The target is an ArsR-family transcriptional regulator from Micrococcales.

Target sequence: MTDDVPAGLVMSDVKAELFKAMGHPARIQLLEMLADGPVAVSTLRQNTGLEPSNLSQHLGVLRRQRLIVPARRDGRLFYELACPGVSALLGDARSLLGTLLRTASLPLPLSAADREDAIR

Its binding site combines a helical surface, including Val41, Pro52, Leu55 and Leu59, with strands carrying Leu77 and Tyr79. Arg45, Arg63, Arg64, Arg72 and Arg76 make the area rich in positive charge.

Starting 93-residue minibinder: SKKISKEQLEEFIIEVLMHFGEEVGDGFTDELNKVLHKVKKEFVEKNLDAEEAYNLLMEGFKEVVDNSGKPEKEEAFEKFKIKAYEIYLKLIQ

The two are predicted to dock like this:
Amino acid sequence: MTDDVPAGLVMSDVKAELFKAMGHPARIQLLEMLADGPVAVSTLRQNTGLEPSNLSQHLGVLRRQRLIVPARRDGRLFYELACPGVSALLGDARSLLGTLLRTASLPLPLSAADREDAIR
Amino acid sequence: SKKISKEQLEEFIIEVLMHFGEEVGDGFTDELNKVLHKVKKEFVEKNLDAEEAYNLLMEGFKEVVDNSGKPEKEEAFEKFKIKAYEIYLKLIQ
Repeated sequence: MTDDVPAGLVMSDVKAELFKAMGHPARIQLLEMLADGPVAVSTLRQNTGLEPSNLSQHLGVLRRQRLIVPARRDGRLFYELACPGVSALLGDARSLLGTLLRTASLPLPLSAADREDAIR
Repeated sequence: SKKISKEQLEEFIIEVLMHFGEEVGDGFTDELNKVLHKVKKEFVEKNLDAEEAYNLLMEGFKEVVDNSGKPEKEEAFEKFKIKAYEIYLKLIQ
């Protein structure tokens, strides 16, 4: 019986770690900034307003799950998405939220104050 | 003794801190940010060169690890320093 090993034991753990890595507003913002190609680290820092250690921590979480890769170009450090599937997953999450909010009577969108606190 | 820009220092800092997270761990964000604020301030005020900035960063990072009270982090910090120095050599080429 090939399916009696919990079929999701390894995969469910791997998926959970992937979603944990993505499960922060700053990390979603970083992934969205990278959707159209490589971005210099200085630009990521400038546009997020994060302190350097906080940015490095978030980039580290994403890199350890292989969602982003570093590249050096013209002496500068860039990051880019590891594959197009990362951007596609974010698009599917957006589509799902659209469906859930249409059927769930949740306010749309979250208040600006709530979003600012989460990104902080 | 090479002079570098504030932007070069910031990119160096962000790159080495990713390696700090990999080798030493992620639990030092507030302490590391305090070191960075001090070094960035001194970098501007004292017109530090790359070597002076590097040495201040490494001294500050060492102090953060020492103050953690976790002796298992000492070996990890030494591995981090090797990587940080490799990045520093690229900075000053």

None of these binders has been made or assayed; structures and binding effects alike are predicted. Each design is compared with its parent, the best design so far, and substitutions always refer to the binder.

Problem: Does I13W with K40E strengthen or weaken the complex?

Solution: It is predicted to strengthen it, and this design becomes the parent. On the binder's first helix, Trp13 only grazes target Pro52 and Ser56, as isoleucine does. On its second, Glu40 makes no steady contact but removes a positive charge near target Arg45. Relief of repulsion is plausible, though neither substitution is isolated.

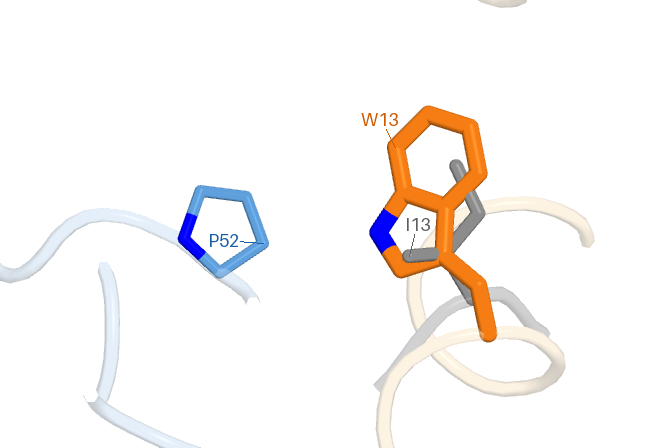
I13W beside target Pro52, with the old side chain gray, the new one orange and target residues blue. Dashes in these pictures mark polar contacts in a single prediction; the text follows the consensus of the predictions, so the two can differ.

Problem: If you tried T29S with N33V, what would you anticipate for binding?

Solution: A large predicted decline. In the parent's second helix, Thr29 rests against target Ser53 and Gln57, while Asn33 hydrogen-bonds to target Asn54 and the Ser53 backbone. Valine's side chain cannot form those bonds, a possible cause, but the design has no reliable bound model.

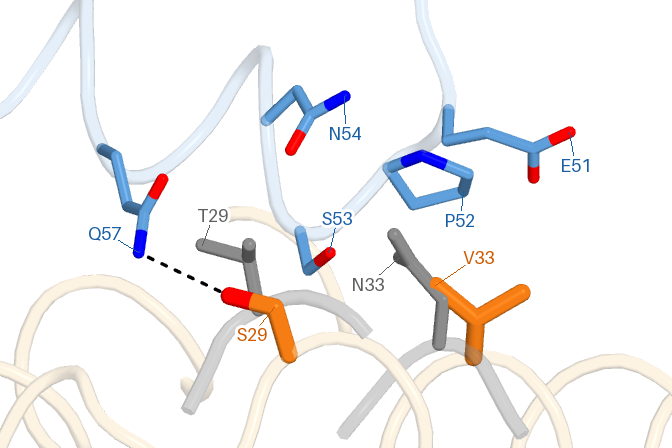
N33V and T29S near target Glu51, Ser53, Asn54 and Gln57.

Problem: Classify the effect of L32F with H37R on affinity: enhancing, neutral or detrimental?

Solution: Detrimental, by prediction. Binder position 32 only brushes target Ser53 either way. Binder Arg37 replaces a hydrogen bond to target Glu51 with a salt bridge, while binder Asp26 loses its bridge to target Arg64. The contacts do not show which substitution is responsible.

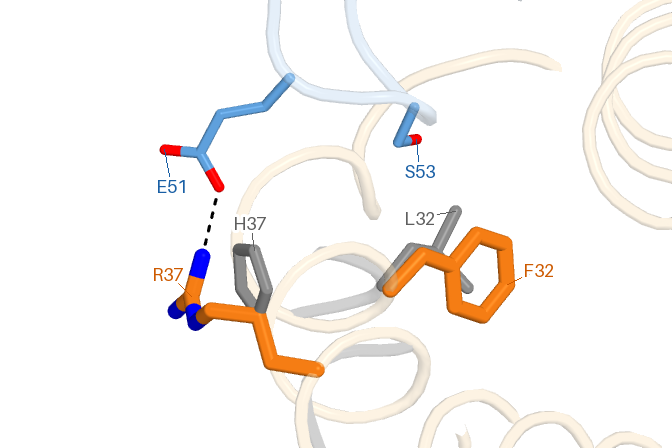
H37R and L32F with target Glu51 and Ser53.

Problem: Does E15Y with L36W strengthen or weaken the complex?

Solution: It weakens the modelled complex. Binder Tyr15 still touches target Leu77 but gives up glutamate's salt bridge to target Arg72. Binder Trp36 lies against target Pro52, as leucine does. Lost charge pairing, added bulk or both could be the cost.

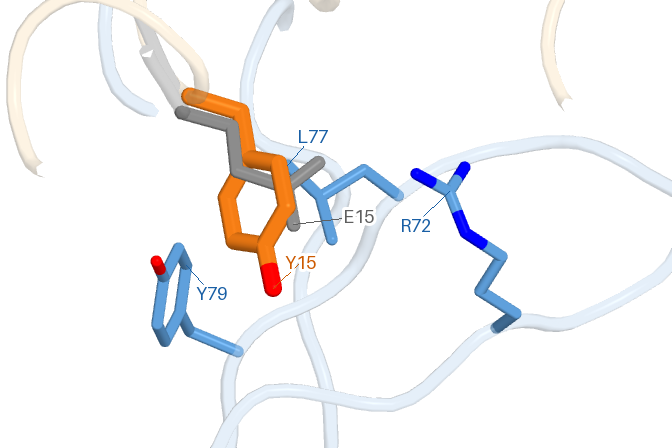
E15Y among target Arg72, Leu77 and Tyr79.

Problem: What would you anticipate from L36A?

Solution: An improvement in predicted binding, making this the parent. Binder Ala36 still reaches target Pro52. Binder Gln8 and Glu11 gain hydrogen bonds to the backbones of target Gly75 and Ser42, respectively, although binder Asp26 loses its bridge to target Arg64. The smaller side chain may let the helices settle differently.

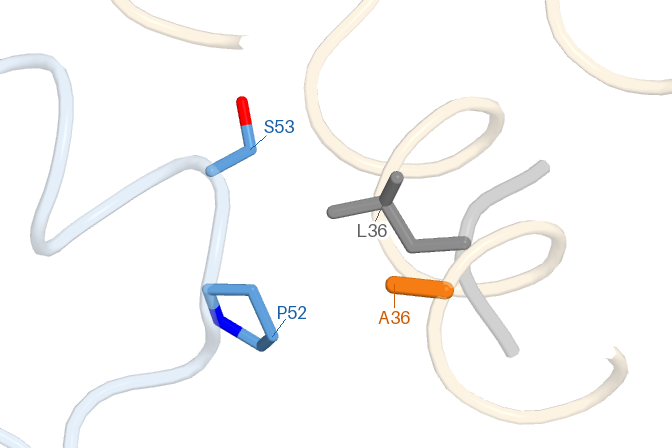
L36A next to target Pro52 and Ser53.

Problem: Is W13I with D26Y enhancing, neutral or detrimental?

Solution: Strongly enhancing for computed affinity, and both are carried forward. In the binder's loop, Asp26 hardly reaches target Gln57, whereas Tyr26 lies against it and hydrogen-bonds to target Arg64. Binder Ile13 touches target Pro52 less than tryptophan does, and target Arg45 switches its salt bridge from binder Glu10 to Glu40. The loop contacts may help, but the gain belongs to the pair.

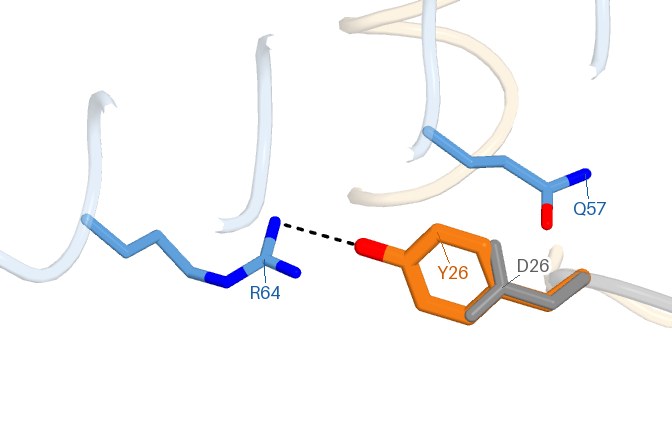
D26Y with target Gln57 and Arg64.

Problem: Does E11K with E23A strengthen or weaken the complex?

Solution: It is predicted to weaken it greatly, leaving no dependable binding geometry. The parent's Glu23 has no steady contact, but its Glu11 pairs with target Arg76 and hydrogen-bonds to target Ser42 and the backbones of Ser42 and Leu77. Lysine reverses the charge and cannot accept those bonds, making it the likelier cause.

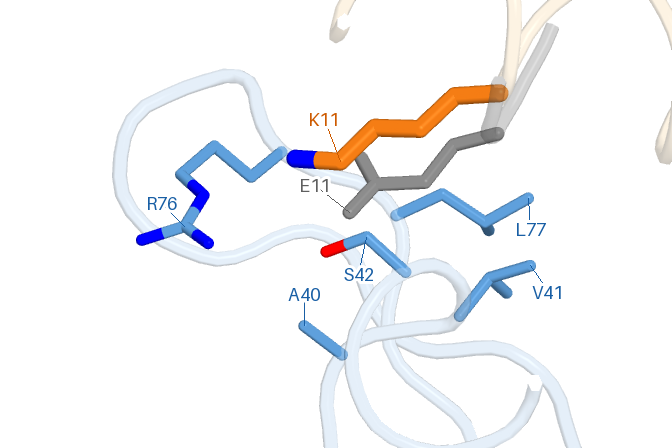
E11K beside target Ser42, Arg76 and Leu77.

Problem: If you tried I14L with N33H, what would you expect?

Solution: A steep decline in predicted binding, with the binder's placement uncertain. The parent's Ile14 nestles among target Val41, Arg45, Pro52, Leu55 and Ser56, and its Asn33 bonds to target Ser53 and Asn54. Leucine branches differently and histidine is bulkier than asparagine, so either could spoil a close fit.

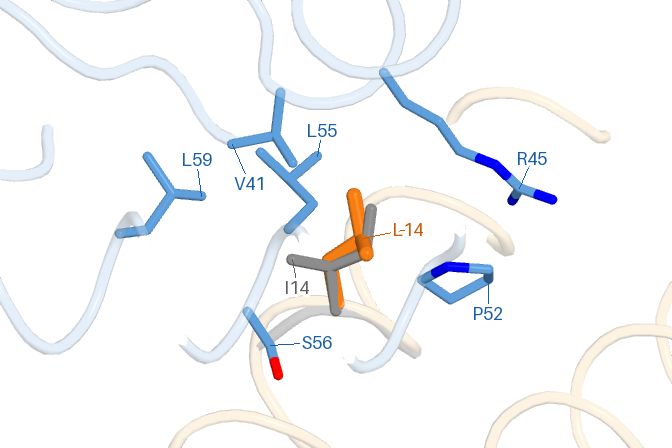
I14L, laid onto the parent's pose, among target Val41, Pro52, Leu55 and Ser56.

Problem: Classify E15F: enhancing, neutral or detrimental?

Solution: Highly detrimental to predicted affinity. Binder Phe15 keeps contact with target Leu77 and adds Pro70 and Tyr79, but forfeits the salt bridge to target Arg72. Since tyrosine also loses that bridge, charge appears to matter more here than extra nonpolar contact.

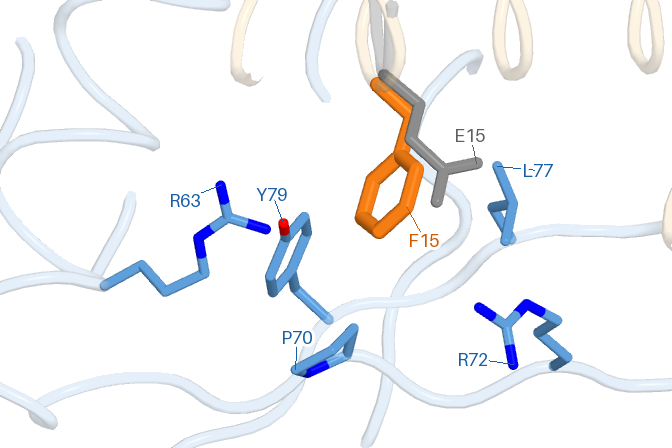
E15F near target Pro70, Arg72, Leu77 and Tyr79.

Problem: Does E15D with Y26F strengthen or weaken the complex?

Solution: Neither, by prediction, so the parent stays. Binder Asp15 preserves the bridge to target Arg72 and contact with Leu77, suggesting that a shorter acid suffices. Binder Phe26 still meets target Gln57 but lacks the hydroxyl that bonds to target Arg64.

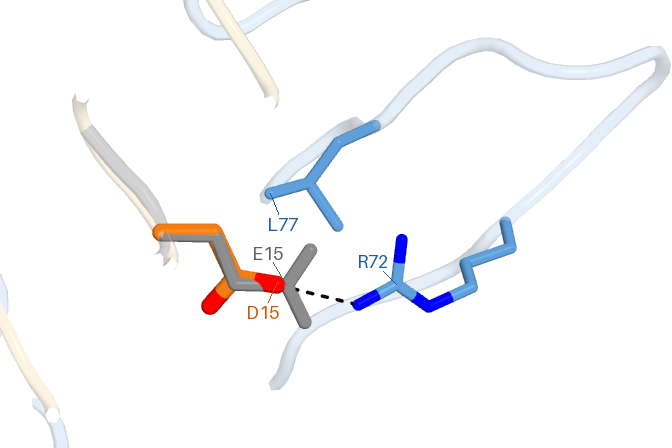
E15D with target Arg72 and Leu77.

Problem: What would you anticipate from Y26E with H37R?

Solution: Essentially no change in computed binding, and neither is kept. Binder Glu26 trades tyrosine's contacts for a hydrogen bond to target Gln57, and binder Arg37 forms a salt bridge with target Glu51 in place of histidine's hydrogen bond. Both may be neutral, or their effects may cancel.

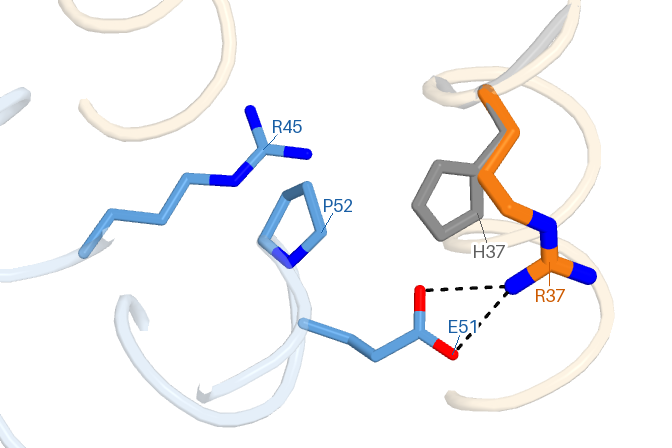
H37R near target Arg45, Glu51 and Pro52.

Problem: Is Q8K with E11R enhancing, neutral or detrimental?

Solution: Severely detrimental in the prediction, which yields no trustworthy complex. The parent's Gln8 bonds to the backbone of target Gly75, and its Glu11 pairs with target Arg76. New positive charges near that arginine probably bring repulsion, echoing the design containing E11K.

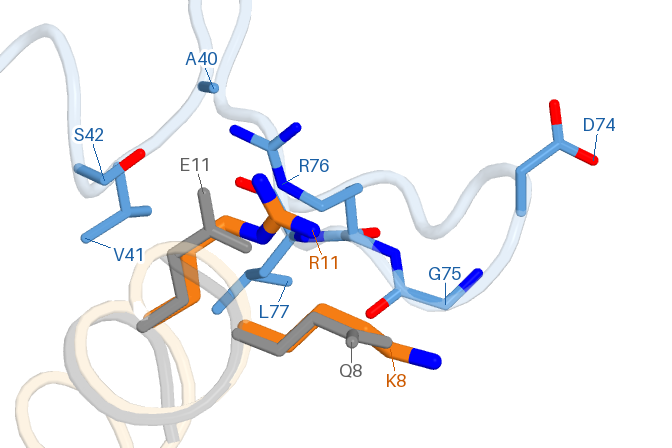
E11R and Q8K, laid onto the parent's pose, near target Ser42, Gly75, Arg76 and Leu77.

Problem: Does L91Y strengthen or weaken the complex?

Solution: It is predicted to do neither, and the parent stands. On the binder's fourth helix, Leu91 skims target Gly75. Tyrosine also brushes target Arg72 and Leu77, apparently too lightly to matter.

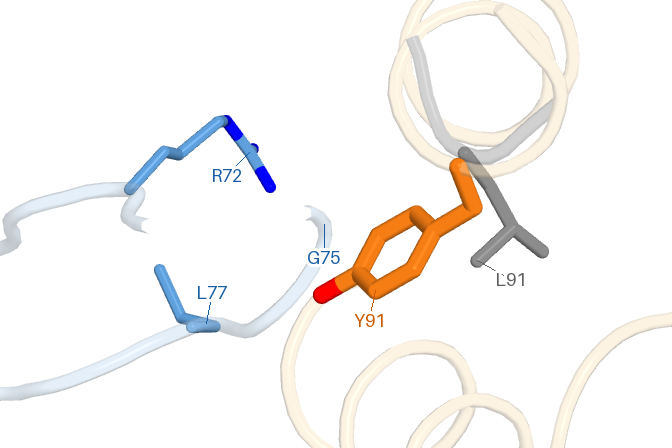
L91Y beside target Arg72, Gly75 and Leu77.

Problem: If you tried Q8R with M18H, what would you anticipate?

Solution: A large drop in modelled binding. Binder Met18 spreads across target Ser56, Leu59, Arg63 and Tyr79; histidine has only the Arg63 contact and a backbone hydrogen bond with Ser56. Binder Arg8 loses glutamine's bond to target Gly75. Poorer nonpolar packing and the missing bond may both contribute.

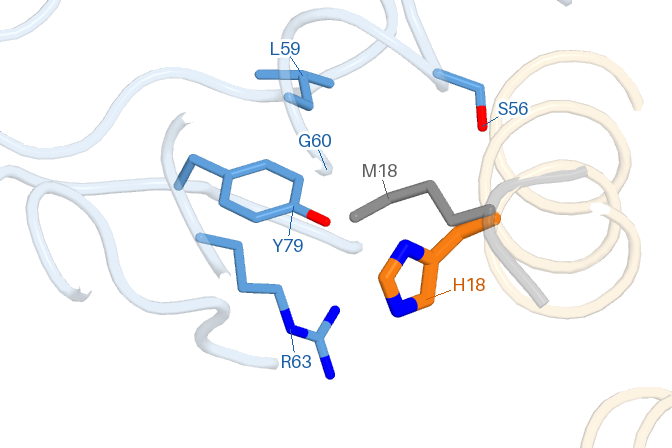
M18H among target Ser56, Leu59, Arg63 and Tyr79.

Problem: Classify I13F: enhancing, neutral or detrimental?

Solution: Detrimental to computed affinity. Binder Ile13 grazes target Pro52, while phenylalanine finds no lasting contact. Binder Ile14 also loses touch with target Arg45, and binder Met18 with target Tyr79. The ring may disturb its neighbours, but the contacts give no firm explanation.

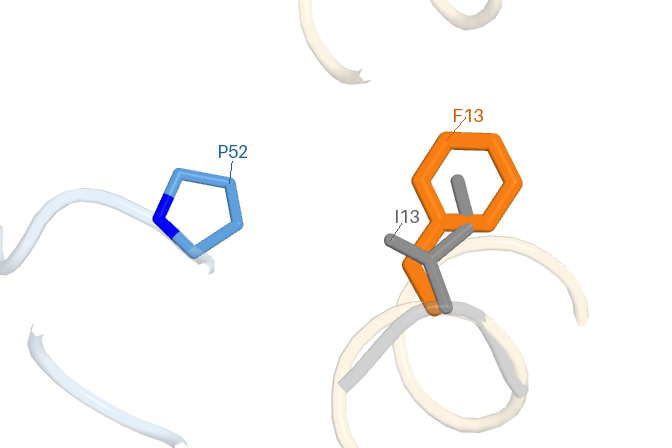
I13F near target Pro52.

Problem: Does I14V strengthen or weaken the complex?

Solution: Neither, in the model, so isoleucine stays. Binder Val14 touches the same target residues: Val41, Arg45, Pro52, Leu55 and Ser56. Valine is smaller but shares isoleucine's branch at the beta carbon, which may preserve the fit.

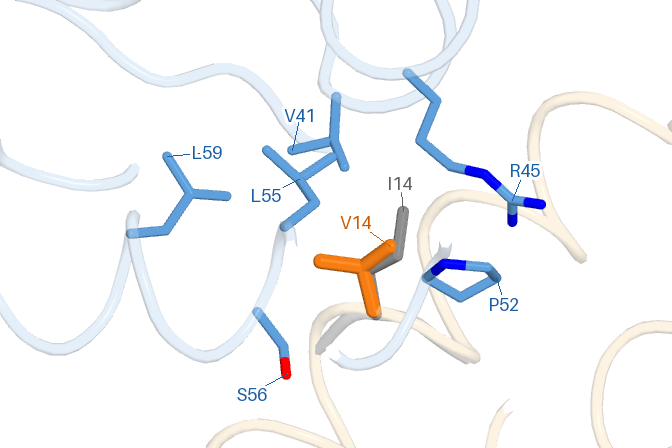
I14V among target Val41, Arg45, Pro52, Leu55 and Ser56.

Problem: What would you expect from I14M with T29S?

Solution: A sharp decline in predicted binding. Binder Ser29 keeps threonine's hydrogen bond to target Gln57. Binder Met14 loses contact with target Arg45, and binder Glu11 loses its hold on target Val41 and the Ser42 backbone. The long, unbranched methionine may unsettle the first helix, though T29S cannot be cleared.

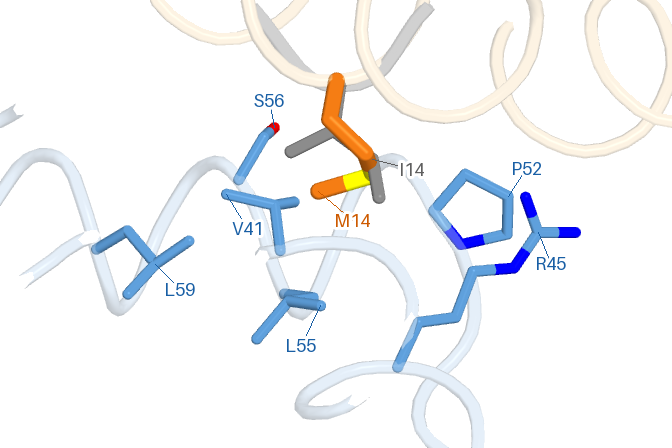
I14M with target Val41, Arg45, Pro52, Leu55 and Ser56.

Problem: Is E11T with Y26Q enhancing, neutral or detrimental?

Solution: Detrimental, as predicted binding falls. Binder Thr11 touches target Leu77 but lacks glutamate's hydrogen bonds and its bridge to target Arg76. Binder Glu7 picks up bonds to target Ser42 and Arg76, perhaps compensating partly. Binder Gln26 hydrogen-bonds to target Gln57 but no longer to Arg64, so it may share the cost.

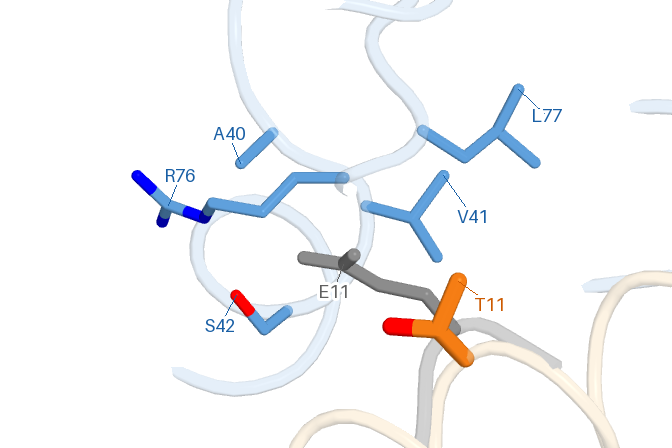
E11T beside target Val41, Ser42, Arg76 and Leu77.

The best design overall comes from the W13I and D26Y step. It differs from the start by D26Y, L36A and K40E, has a confidently modelled interface, and ranks far higher in predicted binding.

Final sequence: SKKISKEQLEEFIIEVLMHFGEEVGYGFTDELNKVAHKVEKEFVEKNLDAEEAYNLLMEGFKEVVDNSGKPEKEEAFEKFKIKAYEIYLKLIQ

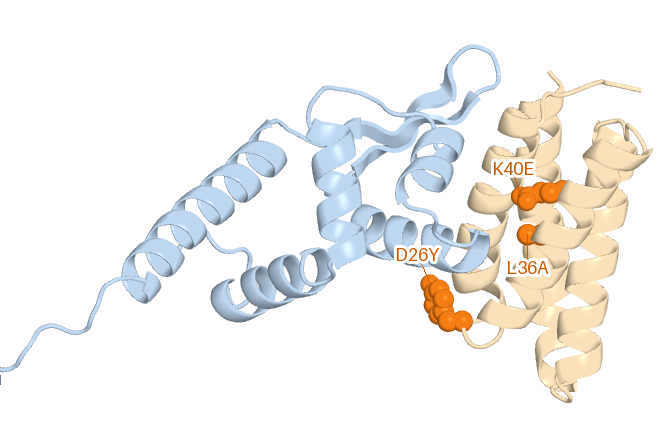
The final complex, with the target pale blue, the binder pale orange and the side chains from D26Y, L36A and K40E as orange spheres.

The predictions favor a first helix that offers acids to the target's arginines and nonpolar side chains to its helical surface. Binder Glu11 engages target Ser42, Arg76 and Leu77, while glutamate or aspartate at binder position 15 pairs with target Arg72. Isoleucine or valine suits binder position 14, and methionine at 18 covers target Leu59 and Tyr79.

Elsewhere on the binder, they favor a small Ala36 against target Pro52, and the best design retains the hydrogen bonds of Gln8, Thr29 and Asn33. Binder Tyr26 and Glu40 have support only from paired substitutions, and position 26 also tolerates phenylalanine or glutamate in the pairs tried. Predicted binding argues against phenylalanine at binder positions 13 and 15. With the caution due to paired changes, it also argues against positive charge at 8 or 11, leucine or methionine at 14, histidine at 18, and replacing Asn33.